The target is a DUF6916 domain-containing protein from Nocardioides.

Target sequence: MTEWLTHDDFAGLVGDGFDLVLPDGEVLALTLAQAALSPQVGGAGPDGTPRQQFSLLFHGPVAPVLPQATRTLRHARLGTFETFLVPVGPRGDVMQYEAVYA

Starting nanobody, numbered sequentially along the chain: QVQLVESGGGLVQAGGSLRLSCAASGRTDDLFRMGWFRQAPGKEREIVGAIRLIVGRAYYADSVRGRVTISRDYAQNTVYLQMNSLKPEDTAVYYCAADEDKVIRPEIGREDFDYWGQGTQVTVSS

The predicted pose of the binder on its target:
């Protein structure tokens, strides 16, 4: 059985800290800045209806800038999960990272 | 140590409804996920659904999708399985299971759960 992540899992977590766990065990602190619904729908979701696509925007340290890759994220309440995280450019004193869920 | 006790099983007519309960006791503070499984005679134990306890998010197997709901009572460490539109094919022993690993996996099944109840019989007559 597939254990899905949905927009509703993140909507109440905007402003929360997330740990990005690097391969060497170092932890980079991220903050969830936005969880946005897409007008597009993906495949079947947790209840079997098509899941609405969504995106997450994280803020992290301006340096180092991490290359796009599948990253391990950890949240105290949501748990640990993997997501494909893409750097999308600096904003002020933070680096922005995006994850898109189809 | 975590102990799980199922209740609410019984005989029900096809098309009917039944609510199962699973009471968790012991060291429950570290539980992350609880699930419902079922085993029909001569078949393998299969997942019905699961709930992530902290966020309260439930997930269901395709075979029962739209007919079951998993919910939690935070005050009593109890998880429920509400089953509607029951079919004779739903006849099985239903098991509650629990897990402490705070990891969201692409696929979850029987091997991902550490604690098990003794099961409760559900019989759906035609």
């Amino acid at each position: 059985m597939t254990e899905w992540l949905t927009h509703d899992d993140f909507a109440g977590l905007v402003g929360d800290g997330f740990d990005l766990v690097l391969p060497d065990g170092e932890v980079l602190a991220l903050t969830l800045a936005q969880a946005a619904l897409s007008p597009q729908v993906g495949g079947a979701g947790p209840d079997g209806t098509p899941r609405q696509q969504f995106s997450l925007l994280f803020h992290g340290p301006v340096a180092p800038v991490l290359p796009q890759a599948t990253r391990t994220l950890r949240h105290a309440r949501l748990g640990t999960f993997e997501t494909f995280l893409v750097p999308v450019g600096p904003r002020g004193d933070v680096m922005q990272y995006e994850a898109v869920y189809a | 140590q975590v102990q799980l006790v199922e209740s609410g099983g019984g005989l029900v007519q096809a098309g009917g409804s039944l609510r199962l309960s699973c009471a968790a006791s012991g060291r429950t503070d570290d539980l992350f996920r609880m699930g419902w499984f079922r085993q029909a005679p001569g078949k393998e134990r299969e997942i019905v659904g699961a709930i992530r306890l902290i966020v309260g998010r439930a997930y269901y197997a395709d075979s029962v999708r739209g007919r079951v709901t998993i919910s939690r009572d935070y005050a009593q460490n109890t998880v429920y399985l509400q089953m509607n539109s029951l079919k004779p094919e739903d006849t099985a022993v239903y098991y509650c299971a629990a897990d402490e690993d705070k990891v969201i996996r692409p696929e979850i099944g029987r091997e991902d759960f550490d604690y098990w109840g003794q099961g409760t019989q559900v019989t759906v007559s035609s």

Every structure and outcome here comes from computation rather than experiment, so any statement about binding is a prediction.

## Candidate 1

The nanobody takes F32I in CDR1 and I108V in CDR3. F32 rests against target L78 and G79, while I108 lies against target M1 and E3 and forms a backbone hydrogen bond with M1.

The candidate scores far below the parent sequence (the best design so far, here the starting one), and both mutations are dropped. No reliable binding mode is predicted. Both side chains shrink, which may leave gaps at either contact.

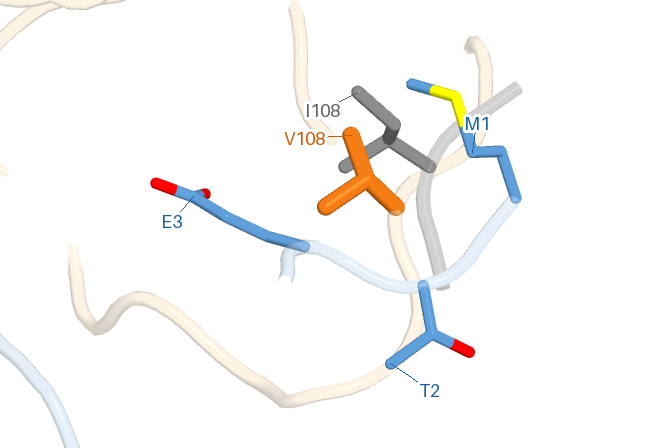
I108V near target M1, T2 and E3, with the old side chain in gray, the new one in orange and target residues in blue. Only one of the repeated predictions is pictured each time, with dashes for its possible hydrogen bonds; the text follows the consensus of the predictions, so the two can differ.

## Candidate 2

V103H and R105N both alter CDR3. V103 only brushes target E3 and T80, and R105 hydrogen-bonds to E3 through its own backbone.

The pair scores level with the parent sequence, which stays. H103 leans on T80 and hydrogen-bonds to target E82, but binder K102 loses a hydrogen bond to T80, so gain and loss may cancel. N105 keeps the bond to E3, as suits a main-chain contact.

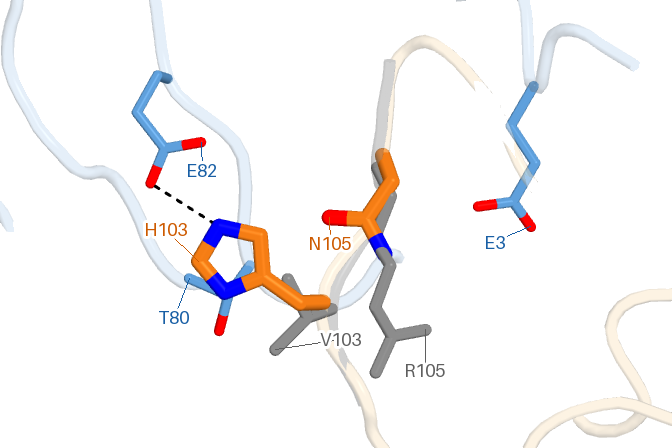
V103H and R105N with target E3, T80 and E82.

## Candidate 3

F32R replaces the ring that covers target L78 and G79. In CDR2, V55A shortens a residue that grazes target D9, R77 and L78.

This combination scores far below the parent sequence and is discarded. Its placement on the target is uncertain. Arginine is plausibly a poor substitute on a nonpolar patch, though the smaller residue at 55 could also contribute.

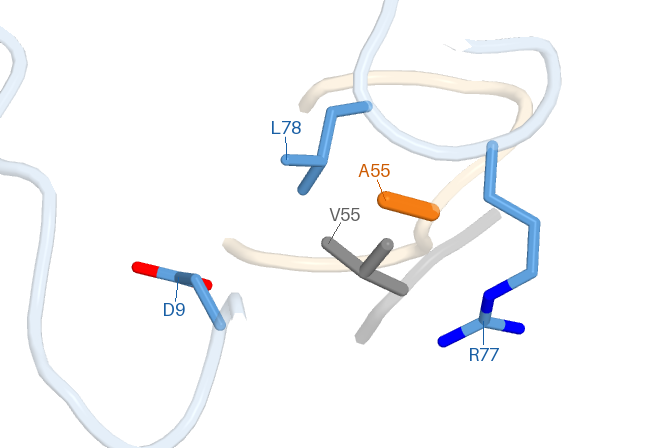
V55A beside target D9, R77 and L78.

## Candidate 4

R33Y in CDR1 and R57N in CDR2 change arginines that form salt bridges with target E3 and D9, respectively.

Scoring far below the parent sequence, the candidate is set aside. It has no dependable predicted complex. Neutral side chains cannot form salt bridges, so lost charge pairing is a likely cause, though the cost cannot be divided between the sites.

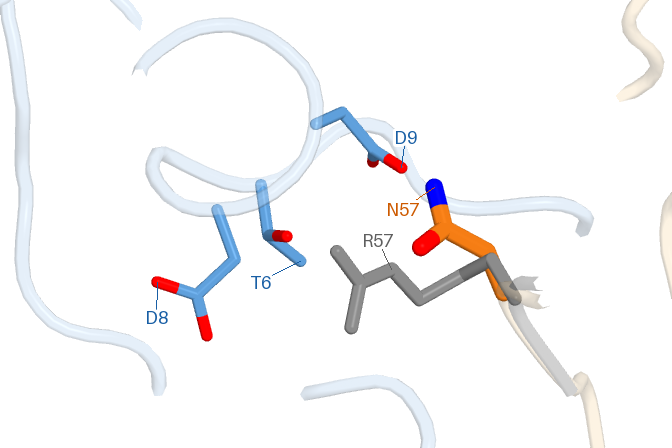
R57N laid onto the parent's pose, with target T6, D8 and D9.

## Candidate 5

I54T changes a CDR2 residue that sits against target R77. It comes with R110L, at a CDR3 position that has no consistent target contact.

The result scores below the parent sequence, and neither mutation is kept. The binding mode is unresolved. Threonine offers R77 less nonpolar surface, which may matter, but an indirect effect of R110L on the loop is also possible.

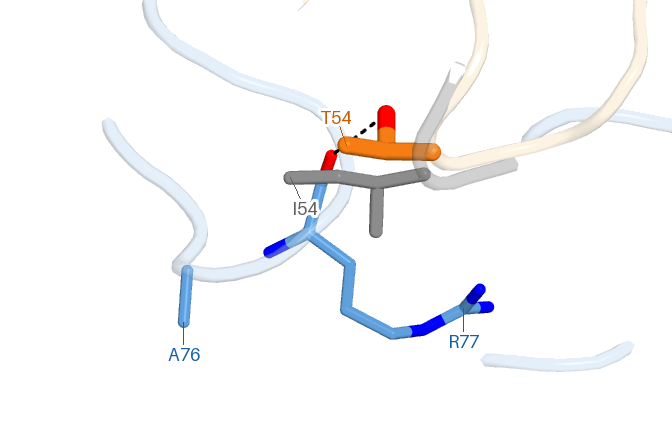
I54T next to target A76 and R77.

## Candidate 6

R57N is now paired with I104A. Binder R57 forms a salt bridge with target D9. In CDR3, I104 nestles among target E3, L5, L78 and F81, and its backbone bonds to that of T80.

Together they score far below the parent sequence and are dropped. No trustworthy complex emerges. Alanine probably leaves a largely hydrophobic pocket underfilled, but the simultaneous loss of charge at 57 prevents a firm assignment.

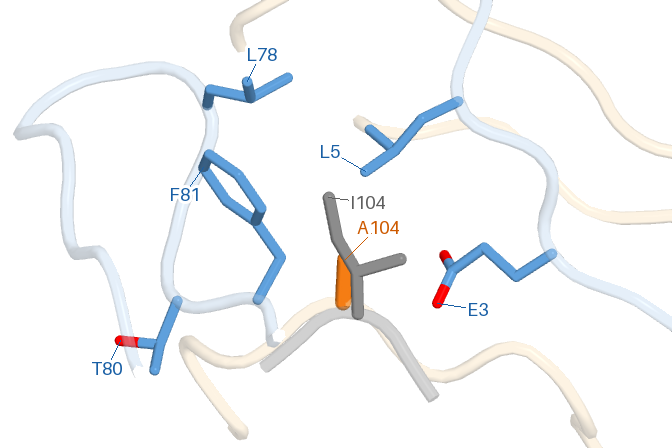
I104A laid onto the parent's pose, among target E3, L5, L78, T80 and F81.

## Candidate 7

V55K and Y59V both fall in CDR2. V55 makes only glancing contact with target D9, R77 and L78. Y59 lies across target M1, E3 and W4 and hydrogen-bonds to the W4 backbone.

The candidate scores below the parent sequence, which is retained. The prediction cannot place it with confidence. Valine lacks tyrosine's broad ring and hydroxyl, and lysine brings a positive charge near R77; either could explain the decline.

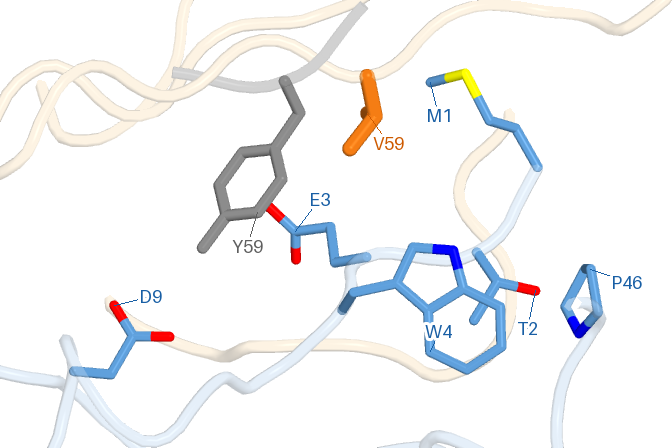
Y59V with target M1, T2, E3, W4, D9 and P46.

## Candidate 8

R33G and R105S change residues that both engage target E3, R33 through a salt bridge and R105 through its backbone.

This pair scores far below the parent sequence and goes no further. Its position on the target is unclear. Since asparagine was tolerated at 105, suspicion leans toward the lost salt bridge and added flexibility at 33, although serine is not cleared.

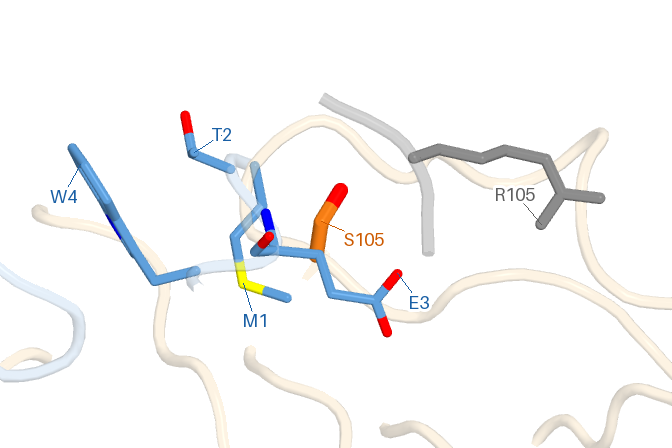
R105S laid onto the parent's pose, beside target M1, T2, E3 and W4.

## Candidate 9

R57K alters the salt-bridge partner of target D9, and V103Q replaces the valine that skims target E3 and T80.

The candidate scores above the parent sequence, and both mutations carry forward. K57 bridges to target D8 and D9, rests against D9 and hydrogen-bonds to target T6. Q103 lies against T80 and bonds to its backbone. Binder R105 and P106 add main-chain hydrogen bonds to target E3 and T2, while binder K102 loses a bond to T80 and I104 loses touch with target L78. The richer polar network probably outweighs those losses.

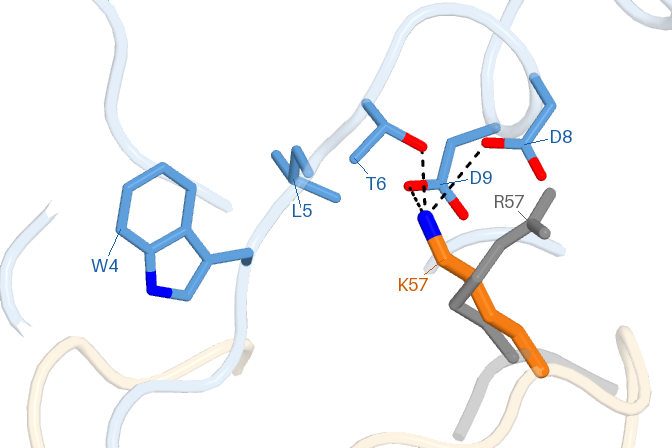
R57K among target W4, L5, T6, D8 and D9.

## Candidate 10

I104K is the only mutation. In the parent sequence, I104 fits against target E3, L5, T80 and F81 and shares a backbone hydrogen bond with T80.

On its own, it scores far below the parent sequence, so isoleucine stays. No credible binding mode remains. Burying a charge beside L5 and F81 is likely costly even with E3 nearby. Along with the alanine candidate, this suggests a need for nonpolar bulk.

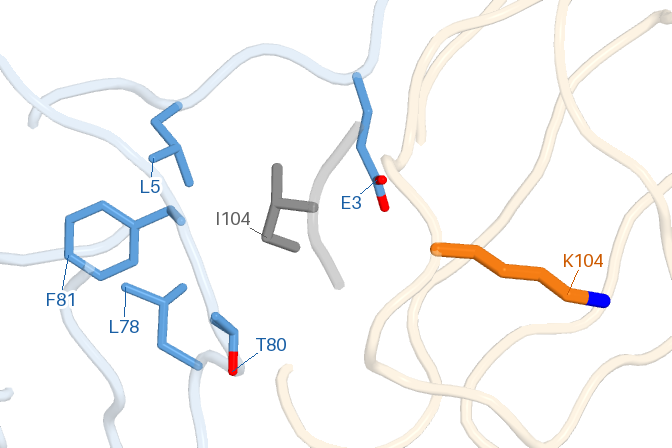
I104K laid onto the parent's pose, with target E3, L5, L78, T80 and F81.

## Candidate 11

F32L and R33Q change neighbors in CDR1. F32 covers target L78 and G79, and R33 pairs with the charge of target E3.

The double mutant scores far below the parent sequence and is not kept. Its complex is too uncertain to interpret. Leucine stays hydrophobic and glutamine stays polar, so the flat ring, the positive charge or both may be what counts.

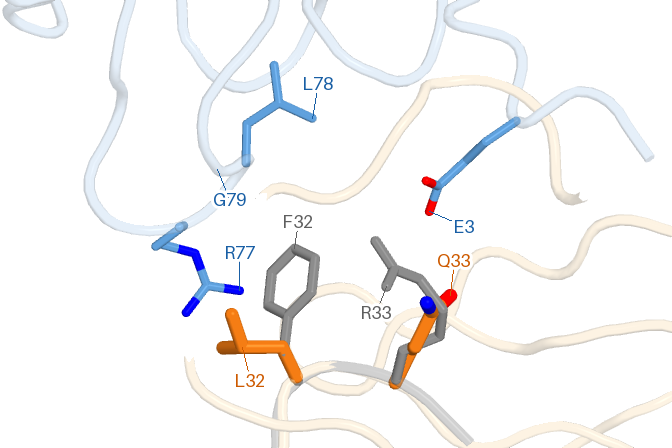
F32L and R33Q laid onto the parent's pose, near target E3, R77, L78 and G79.

## Candidate 12

R105K swaps one basic residue for another in CDR3. R105 uses its backbone to hydrogen-bond with target E3, including E3's own backbone.

It scores about even with the parent sequence, and arginine remains. K105 reproduces the same bonds. As with asparagine earlier, this suggests that the position serves mainly through its main chain.

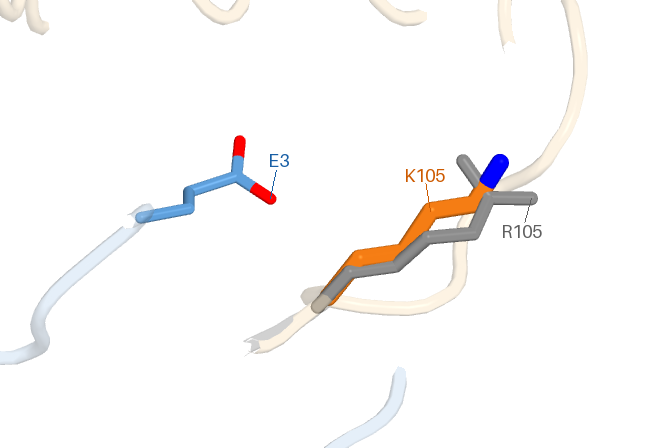
R105K beside target E3.

## Candidate 13

A50L enlarges a CDR2 residue that just reaches target M1. K102M changes a CDR3 residue whose backbone bonds to that of target T80.

This candidate scores above the parent sequence and takes its place. L50 presses against target M1 and E3, and M102 keeps the T80 bond while settling on target G79. Binder R52 gains a hydrogen bond to the target's L78 backbone and loses its salt bridge to E3. Binder Y59 trades a bond to E3 for one to the target's W4 backbone, and K57 loses its bridge to target D8. Added nonpolar contact is the likely benefit, though neither mutation is tested alone.

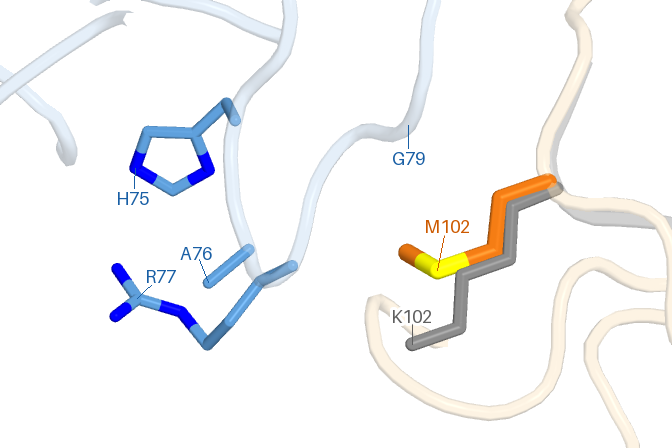
K102M with target H75, A76, R77 and G79.

## Candidate 14

K57R restores the starting residue. Binder K57 hydrogen-bonds to target T6 and both rests against and forms a salt bridge with target D9.

The reversion scores below the parent sequence, so lysine is retained. R57 keeps the hydrogen bond and the bridge but no longer sits snugly on D9. The slimmer lysine appears to fit better, suggesting that it contributed to the gain in candidate 9.

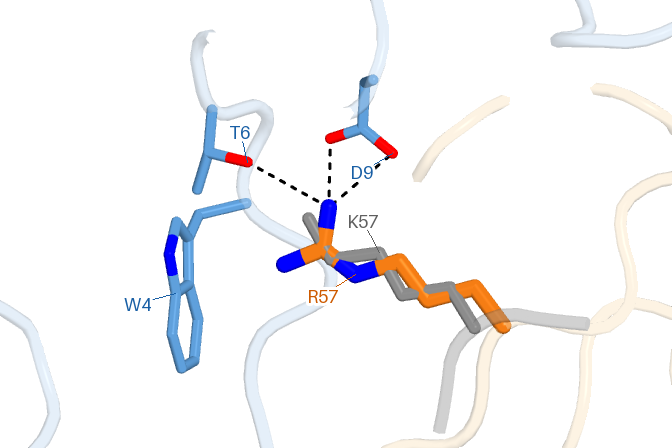
K57R near target W4, T6 and D9.

## Candidate 15

K57H puts an imidazole ring where the binder's lysine engages target T6 and D9.

Histidine scores below the parent sequence and is dropped. H57 touches and hydrogen-bonds to D9, but the salt bridge and the T6 bond are gone. Binder R52 regains its bridge to target E3 while losing its bond to target L78, and R105 loses its bond to the E3 backbone. Shorter and mostly neutral, histidine probably lacks lysine's reach and charge.

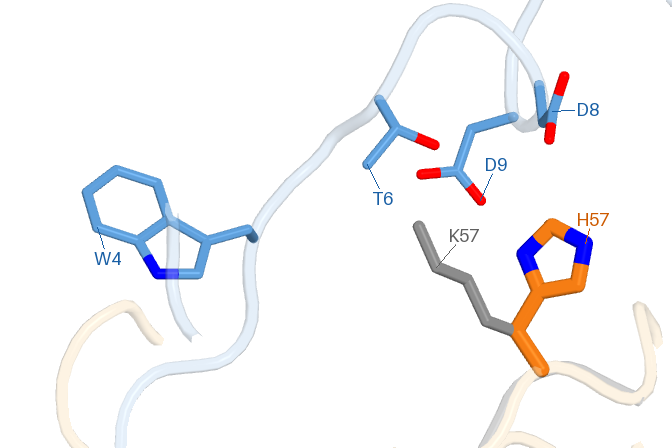
K57H with target W4, T6, D8 and D9.

## Candidate 16

P106T replaces a CDR3 proline whose backbone hydrogen-bonds to target T2.

The mutation scores far above the parent sequence and is carried forward. T106 keeps the same bond, and binder Q103 gains one to target E82. Removing proline's constraint may let the loop settle more favorably, but the contacts alone do not explain so large a gain.

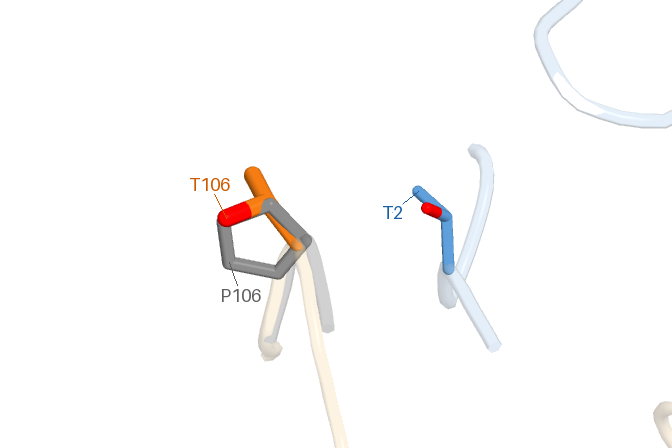
P106T beside target T2.

## Candidate 17

R105S and I108P lie in the CDR3 stretch that follows the target's N-terminus. R105 bonds through its backbone to target E3, while I108 rests on target M1 and bonds to its backbone.

The pair scores far below the parent sequence and is discarded. No convincing complex is predicted. Proline has no backbone NH and restricts the chain, so it could disrupt the pairing with M1. Serine at 105, also present in candidate 8, may share responsibility.

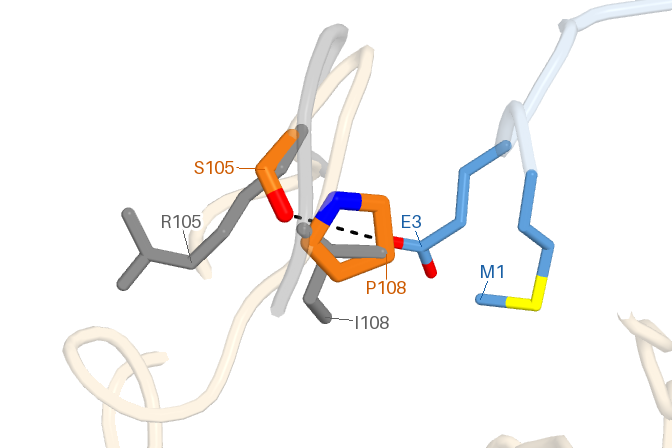
R105S and I108P with target M1 and E3.

## Candidate 18

L50M changes the CDR2 leucine that sits against target M1. E107L changes a CDR3 glutamate that has only slight contact with M1.

The candidate scores below the parent sequence, and neither mutation is adopted. M50 contacts target E3 instead of M1, L107 still only grazes M1, and binder I104 loses contact with target L78. Looser hydrophobic packing is a plausible cause, though either mutation could produce it.

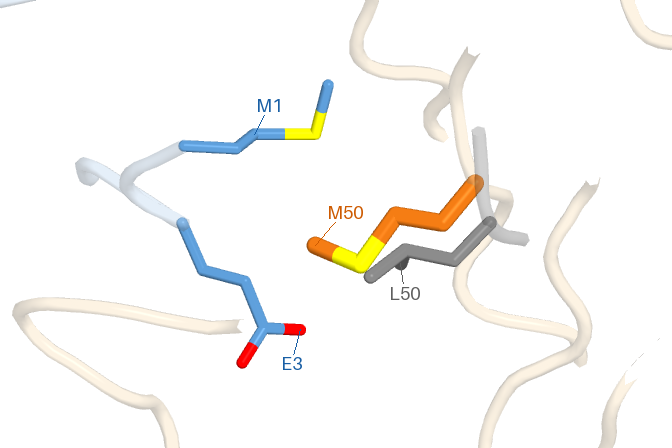
L50M near target M1 and E3.

## The final design

Candidate 16 is the best overall. It carries A50L, R57K, K102M, V103Q and P106T, scores far above the starting nanobody and has a confidently predicted interface.

Final sequence: QVQLVESGGGLVQAGGSLRLSCAASGRTDDLFRMGWFRQAPGKEREIVGLIRLIVGKAYYADSVRGRVTISRDYAQNTVYLQMNSLKPEDTAVYYCAADEDMQIRTEIGREDFDYWGQGTQVTVSS

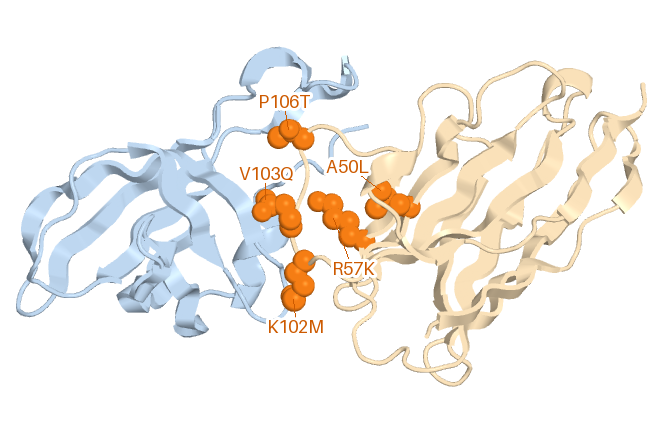
The whole final complex, with the target in pale blue, the binder in pale orange and side chains that differ from the start as orange spheres.

## What the target wants from a binder

The predictions favor a CDR3 whose backbone joins two parts of the target: binder positions 102 and 104 bond to target T80, while 105, 106 and 108 bond to target E3, T2 and M1. Between these parts, binder I104 supplies nonpolar bulk against target L78 and F81. Threonine is clearly preferred to proline at 106, and 105 tolerates lysine or asparagine. Binder Q103 adds hydrogen bonds to target T80 and E82.

Around this core, the favored binder offers positive charge to acidic residues, with R33 facing target E3 and R52 and K57 facing target D9. Lysine at 57 outperforms arginine and histidine. Hydrophobic and aromatic side chains cover the rest: binder F32 and M102 at target L78 and G79, binder I54 and V55 at target R77, binder I47, L50 and I108 at target M1, and binder Y59 along target E3 and W4.

The clearest thing to avoid is a buried charge at 104. The predictions also disfavor candidates that replace F32 or Y59, neutralize R33, shrink I104 or I108, or put serine at 105 or proline at 108, although those mutations come only in pairs and their individual costs remain uncertain.